Nanobody substitutions against a gammaproteobacterial cellulose synthase

Target, cellulose synthase (possibly a single domain): MATGATLYVFRIDLADQDRNLYGSHSLKVARHPSETAERMVARVLAWCLHADEQLSFGKGLSNPEEADLWLHDDGGDVVHWIEVGEPEPERLKKAARQGRKVSVLGYLRSQPVWWQKQGAAIRQLKDVTVQQVPWEVIQQLASDLPRQVSWQVMISEGMFYITQADGETIECPIETLHD

Starting nanobody, numbered sequentially along the chain: QVQLVESGGGLVQAGGSLRLSCAVSGRTFSDYDMGWFRQAPGKEREFVAGIFAIFGTTYVADSAKGRFTISRDNAKNSVYLQMDSLKPEDTALYYCAANDVNRGYSFFRASNADYWGQGTQVTVSS

In silico complex, binder last:
């Protein structure tokens, strides 16, 4: 690869009060040159939202065979497939095969147009959850992002509360579009 | 290699207080979440309180909320559990635990803490 991915380290204190899940984690997140900082931030927030000891990041770019994040059981089978952005319904249908749980975290400004176009097809899929976070919050979190990031993340009653190293807390609602 | 040594347990009357200490050797706190668990006879080990490495945020289990306070002293590589308003139901063996934020996929409610102390007994009489 002529240009390699940039490695970011996210040091996160996670307090998920909706799942009673607590811990500190140092996430090494590769960002390829074609990936926006906003998409990388959305992947990290999806990690927080679905945090599990077996959860891992995909390689950070769309690949038909790789999720953005995924959870494997002890046998190596994918049990939870997670996408960030605006995937096509056909991709979600493939991801949901074999009874997998599928989650989508939308973060783009184009979310209302995407949902208007694709929502009917996606609602017909079993075991697919679609959530979104505001573009403006993602943009703020991604602005001038350093190579080492420290966040305190609390999840409570469908809200992220993200405290950055400077002490400022950003509220980020998590809207469920389909469950 | 990290070693955890608890102290401060004992017999106390209901309504009383105890302060548990956990001395940590081998490495600094900076990379570790620290926590206290307890196990009463015939029961499973349960989370009591934790203090997290990155921001020093604390969490206390509902059964101890408002009565127990966890703190750390980085200079002494020590973690403390201040237990006030003790009840007979708090009687248990109390364990210090540590999770490495760089290696662990463990959360404090999981059974896979990286390191455990030997435990210190707390007995609360009526």
């Amino acid at each position: 690869m002529a240009t390699g991915a940039t490695l970011y380290v996210f040091r996160i204190d996670l307090a998920d009060q909706d799942r009673n899940l607590y811990g500190s984690h140092s996430l090494k997140v590769a960002r390829h040159p074609s990936e926006t900082a906003e998409r990388m931030v959305a992947r990290v927030l999806a990690w927080c939202l679905h945090a599990d000891e077996q959860l891992s990041f995909g390689k950070g770019l769309s690949n038909p065979e790789e999720a953005d994040l995924w959870l494997h059981d002890d046998g190596g089978d994918v049990v939870h497939w997670i996408e960030v952005g605006e995937p096509e319904p056909e991709r979600l249908k493939k991801a949901a095969r074999q009874g997998r749980k599928v989650s989508v975290l939308g973060y783009l400004r184009s979310q209302p147009v995407w949902w208007q176009k694709q929502g009917a097809a996606i609602r017909q899929l079993k075991d697919v959850t679609v959530q979104q976070v505001p573009w403006e919050v993602i943009q703020q979190l991604a602005s001038d992002l350093p190579r080492q990031v420290s966040w305190q993340v609390m999840i409570s009653e469908g809200m992220f509360y993200i405290t950055q190293a400077d002490g400022e807390t950003i509220e980020c609602p998590i809207e469920t579009l389909h469950d | 290699q990290v070693q955890l040594v608890e102290s401060g347990g004992g017999l106390v009357q209901a309504g009383g207080s105890l302060r548990l200490s956990c001395a940590v050797s081998g490495r600094t706190f900076s990379d570790y979440d620290m926590g206290w668990f307890r196990q009463a006879p015939g029961k499973e080990r349960e989370f009591v309180a934790g203090i997290f490495a990155i921001f020093g945020t604390t969490y206390v289990a509902d059964s101890a909320k408002g009565r127990f306070t966890i703190s750390r002293d980085n200079a002494k590589n020590s973690v403390y559990l201040q237990m006030d308003s003790l009840k007979p139901e708090d009687t248990a063996l109390y364990y210090c635990a540590a999770n490495d934020v760089n290696r662990g996929y463990s959360f404090f409610r999981a059974s896979n803490a990286d390191y455990w102390g030997q435990g210190t007994q707390v007995t609360v009489s009526s």

All structures and effects on binding described here came from computation rather than experiment.

The first trial, V101Q in the nanobody's CDR3, was predicted to impair binding. V101 had rested against target S24 and shared a backbone hydrogen bond with target S26. The glutamine variant could not be placed reliably, so its contacts were unknown, but a longer side chain may fit poorly where the two backbones meet. The starting design remained the parent, meaning the best design so far and the basis for the next substitution.

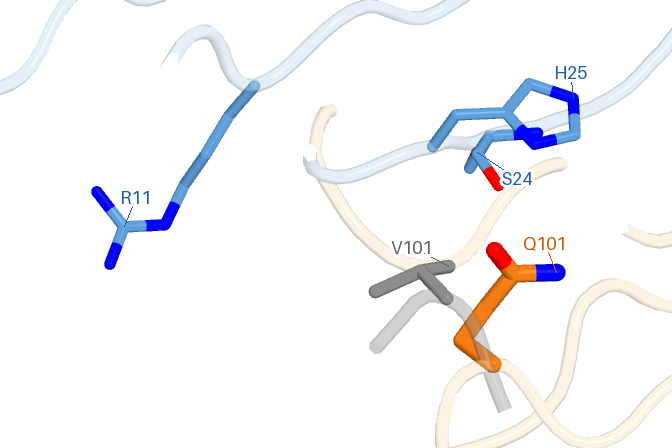
V101Q beside target R11, S24 and H25, with the old side chain in gray, the new one in orange and target residues in blue. In every panel, a dashed line is a polar contact in that particular model; the discussion ignores those that don't recur across predictions.

With A53S in CDR2, predicted binding was reduced. A53 had hydrogen bonded to target S24 through its backbone, and the serine variant had no dependable pose. Since that bond needed no polar side chain, the hydroxyl may have added a cost of shedding water without a compensating partner.

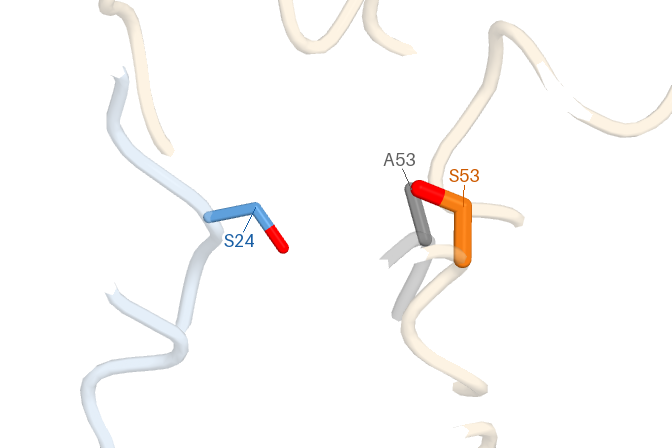
A53S next to target S24.

The CDR3 pair N102R and G104R was predicted to be probably harmful. N102 had hydrogen bonded to target S26, whereas R102 held no lasting contact. G104 had grazed target H25, and R104 only brushed target H25, L55 and S56. Binder Y105 gained contact with target W47, but binder V101 lost its backbone bond to target S26, and binder I54 lost its contacts with target I12 and D13. Neither arginine could be blamed individually.

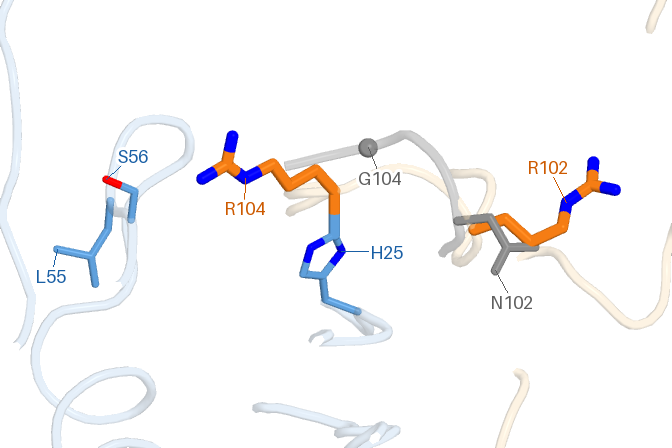
N102R and G104R near target H25, L55 and S56, with the old binder laid onto the new pose.

F52R in CDR2 was predicted to be severely damaging. The phenylalanine had lain against target D13, Y22 and G23, and no reliable pose emerged with arginine. Although the nearby aspartate could in principle pair with a positive charge, this patch seemed to need a flat, nonpolar ring.

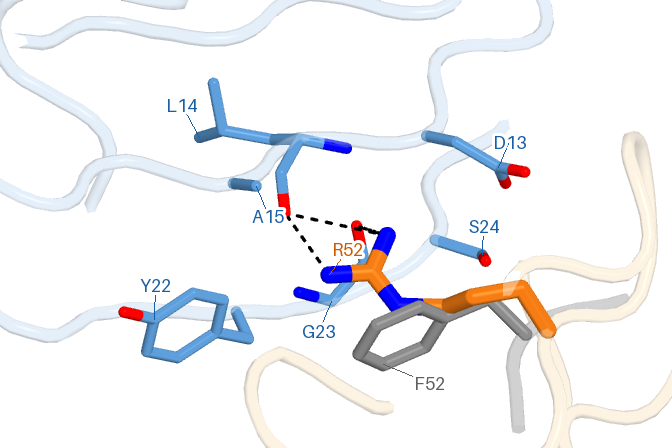
F52R among target D13, L14, A15, Y22, G23 and S24.

A53Q reduced predicted binding. In place of alanine's backbone bond to target S24, glutamine made only glancing contact with target R11, D13 and S24, and neighboring binder I54 lost its backbone bond to target D13. New contacts from binder Y59 to target A15 and from binder Y105 to target H25 and L27 did not compensate. Like serine, glutamine suggested that this position suited a small, nonpolar residue.

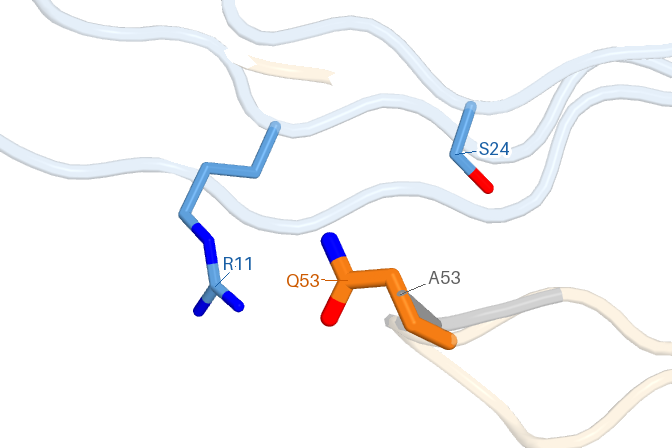
A53Q beside target R11 and S24.

Combining F55Y in CDR2 with F108I in CDR3 was predicted to impair binding. F55 had nestled against target D13, S150, W151 and Q152 while its backbone bonded to D13, and F108 had paired backbone to backbone with target Y22. The variant's placement was uncertain. The added hydroxyl, the branched isoleucine or both could have been responsible.

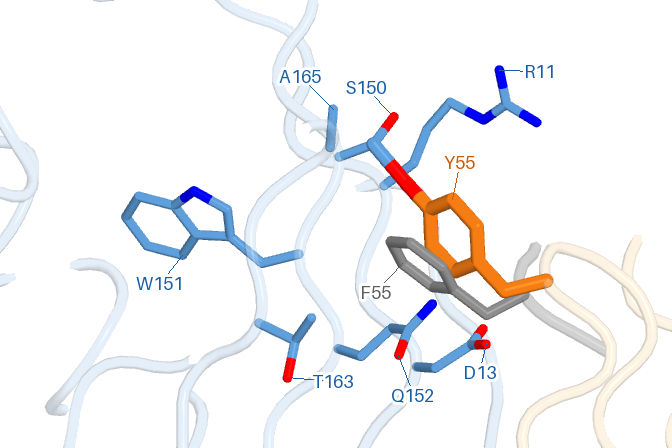
F55Y with target R11, D13, S150, W151, Q152, T163 and A165.

N102M was predicted to be harmful. Methionine lacks the amide with which asparagine had hydrogen bonded to target S26. Losing that bond was a plausible cause, although the variant gave no trustworthy pose to confirm it.

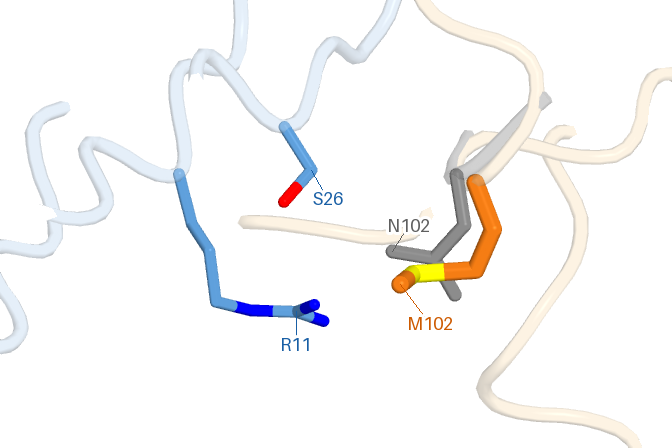
N102M near target R11 and S26, with the variant laid onto the earlier design's pose.

Predicted binding was reduced by V101E. Valine's contact with target S24 and backbone bond to target S26 gave way to an unresolved binding mode. Glutamate, like glutamine, is longer and more polar than valine, and may have suited this close approach poorly.

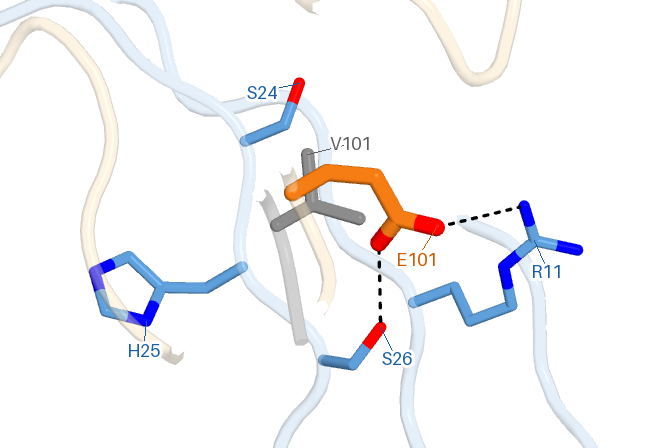
V101E alongside target R11, S24, H25 and S26.

F55E was predicted to be damaging. It removed the ring that had covered target D13 and S150 through Q152, and the variant could not be positioned with confidence. Glutamate offers much less nonpolar surface, and its charge may also have been repelled by target D13.

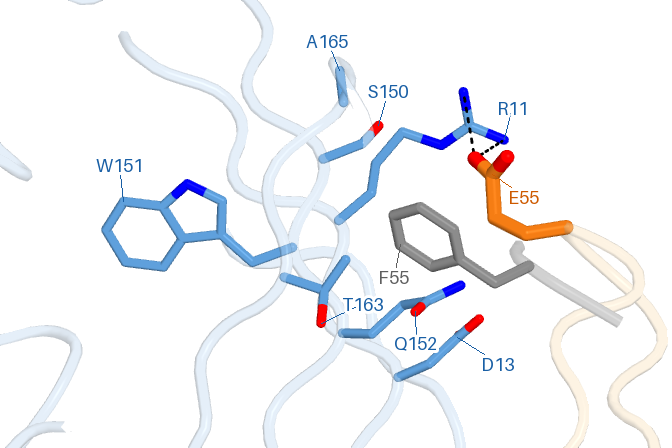
F55E with target R11, D13, S150, W151, Q152, T163 and A165.

Together, F52K and the CDR3 substitution N112R greatly reduced predicted binding. The parent had F52 against target D13, Y22 and G23, and N112 hydrogen bonded to target E53, while the variant had no credible pose. The result resembled F52R, consistent with a need for the ring, but this trial could not separate the two substitutions.

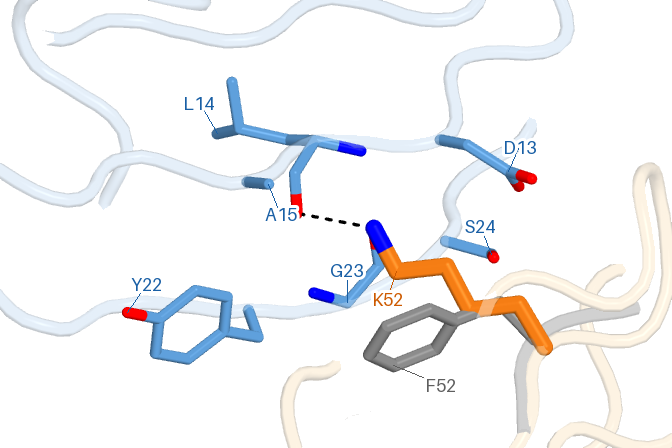
F52K among target D13, L14, A15, Y22, G23 and S24.

N112S was predicted to improve binding. Asparagine's hydrogen bond to target E53 disappeared, and serine made no persistent contact in this model, so the contacts did not explain the gain. This variant became the parent.

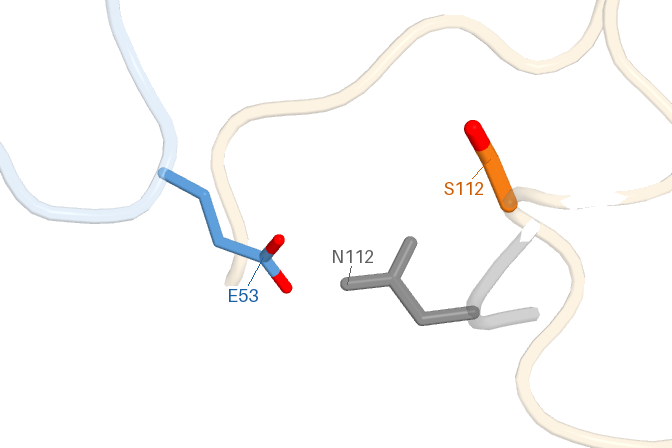
N112S near target E53.

On that parent, V101I was predicted to impair binding. Isoleucine still leaned on target S24, but the backbone bond to target S26 was gone, as was the one from binder I54 to target D13. Binder D33 no longer sat near the like charge of target D13, yet that did not rescue the variant. Since even a nonpolar replacement fared worse, size probably mattered at position 101. Valine was kept.

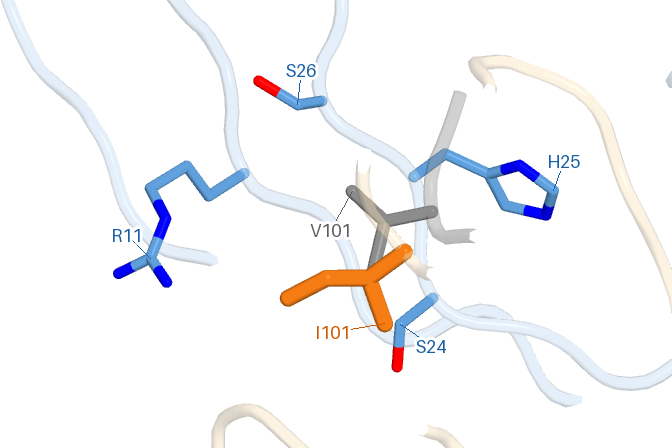
V101I alongside target R11, S24, H25 and S26.

The pair I54W in CDR2 and A113I in CDR3 was predicted to be advantageous. I54 had contacted target R11 and I12 and bonded through its backbone to target D13. W54 lay against target R11 and S24, where its broad ring may have suited the arginine. Neither residue at position 113 held a steady target contact.

The pose also shifted. Binder G104 and S106 formed backbone bonds with the backbones of target S26 and S24, respectively, and binder T57 gained a hydrogen bond to target D13. Binder F55 lost its backbone bond to that aspartate, while binder D33 moved away from it and stopped pressing against target S24. Closer pairing of CDR3 with the target strand may have driven the gain, though neither substitution could be credited alone. Both joined N112S in the parent.

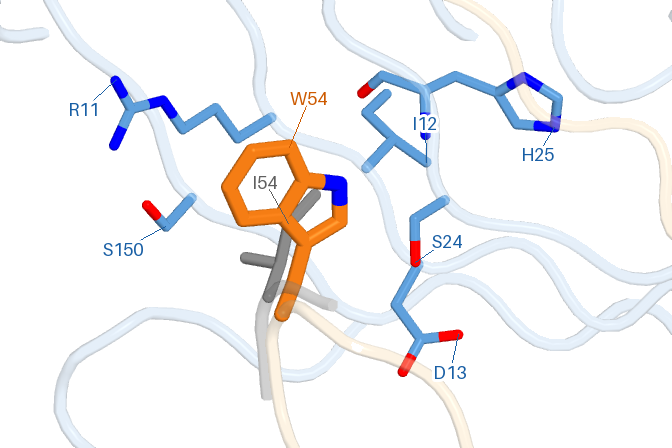
I54W with target R11, I12, D13, S24, H25 and S150.

G104Y sharply reduced predicted binding. Glycine's backbone bond to target S26 was lost, and tyrosine found no stable partner. Binder Y105 also left target H25 and W47, and binder S106 lost its backbone bond to target S24. Glycine permits tight approaches and unusual backbone angles, either of which this stretch of CDR3 may have needed.

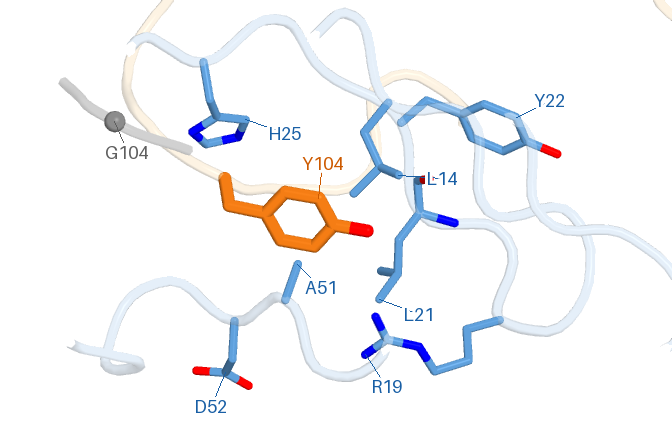
G104Y with target residues including L21, Y22, H25 and D52, with the old binder laid onto the new pose.

S112H was predicted to be harmful. In the current parent, S112 did hydrogen bond to target E53, whereas histidine simply rested against it. Binder R109 gained a salt bridge to that glutamate, but the backbone bonds from binder G104 and S106 were lost, along with the contact between binder Y105 and target W47. The bulkier ring may have pushed the loop out of register, and serine was retained.

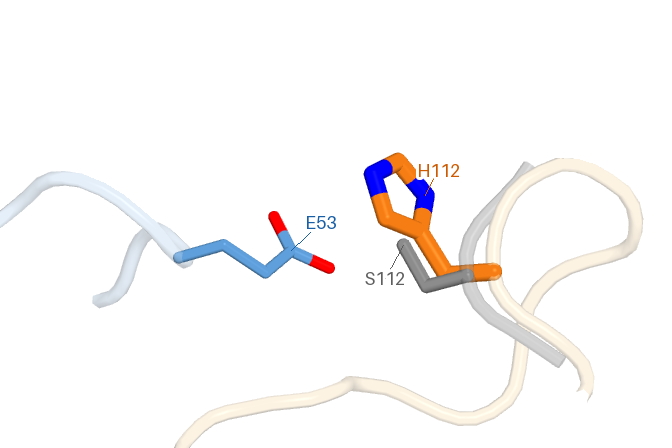
S112H near target E53.

With D33S in CDR1, predicted binding was greatly improved. Aspartate had hydrogen bonded to both the backbone and side chain of target S24, which serine only grazed. In exchange, binder F52 reached target L14 and A15, and binder A53 gained a backbone bond to target S24. Contacts from binder T57, Y59 and Y105 to target D13, A15 and H25, respectively, were lost. A small, neutral residue may have been cheaper to bury and allowed CDR2 to settle. Relief of repulsion was a less convincing explanation, because D33 had already moved away from target D13. The substitution was kept.

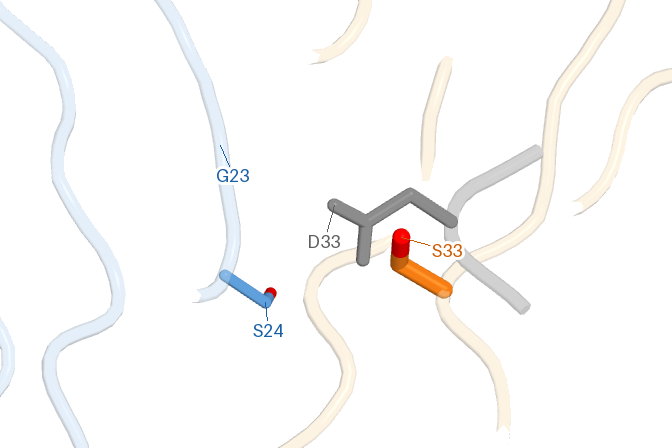
D33S beside target G23 and S24.

The best design of the series carried D33S, I54W, N112S and A113I. Its interface was modelled with confidence, and its predicted binding was greatly improved over the start.

Final nanobody: QVQLVESGGGLVQAGGSLRLSCAVSGRTFSDYSMGWFRQAPGKEREFVAGIFAWFGTTYVADSAKGRFTISRDNAKNSVYLQMDSLKPEDTALYYCAANDVNRGYSFFRASSIDYWGQGTQVTVSS

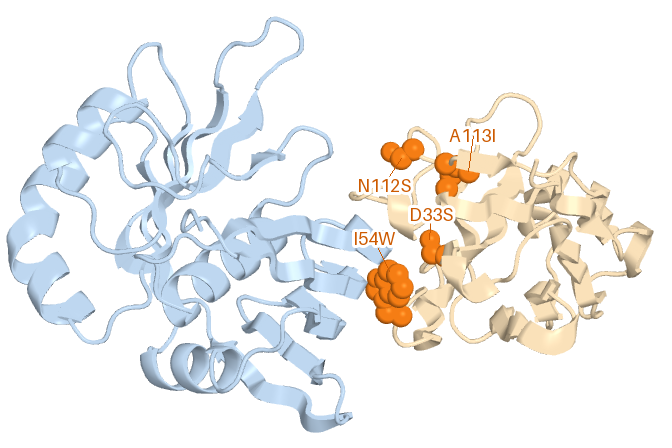
The whole final complex, with the target in pale blue, the binder in pale orange and side chains that differ from the start as orange spheres.

Overall, the predictions favored an aromatic CDR2 on the target's strands. Binder F52 covered target D13 through A15, Y22 and G23, binder W54 met target R11 through D13, and binder F55 spanned target D13, S150 through Q152 and T163 through A165. They were supported by a small alanine at binder position 53, a hydrogen bond from binder T57 to target Q152, and binder Y59 against target Y22. At binder position 33, serine was preferred to aspartate despite making less direct contact.

In CDR3, the predictions favored a compact V101 and a flexible G104, with the backbones of binder G104, S106 and F108 bonding to target S26, H25 and Y22. The rings of binder Y105 and F107 lay around target W47 and E53, and that glutamate also took a salt bridge from binder R109 and a hydrogen bond from the small S112. Positions 57, 59, 105, 106, 107 and 109 were never varied, so their roles rested on modelled contacts alone. The changes to avoid in the binder were charges in place of the rings at 52 and 55, polar residues at 53, loss of the asparagine at 102, and added bulk at 101, 104 or 112.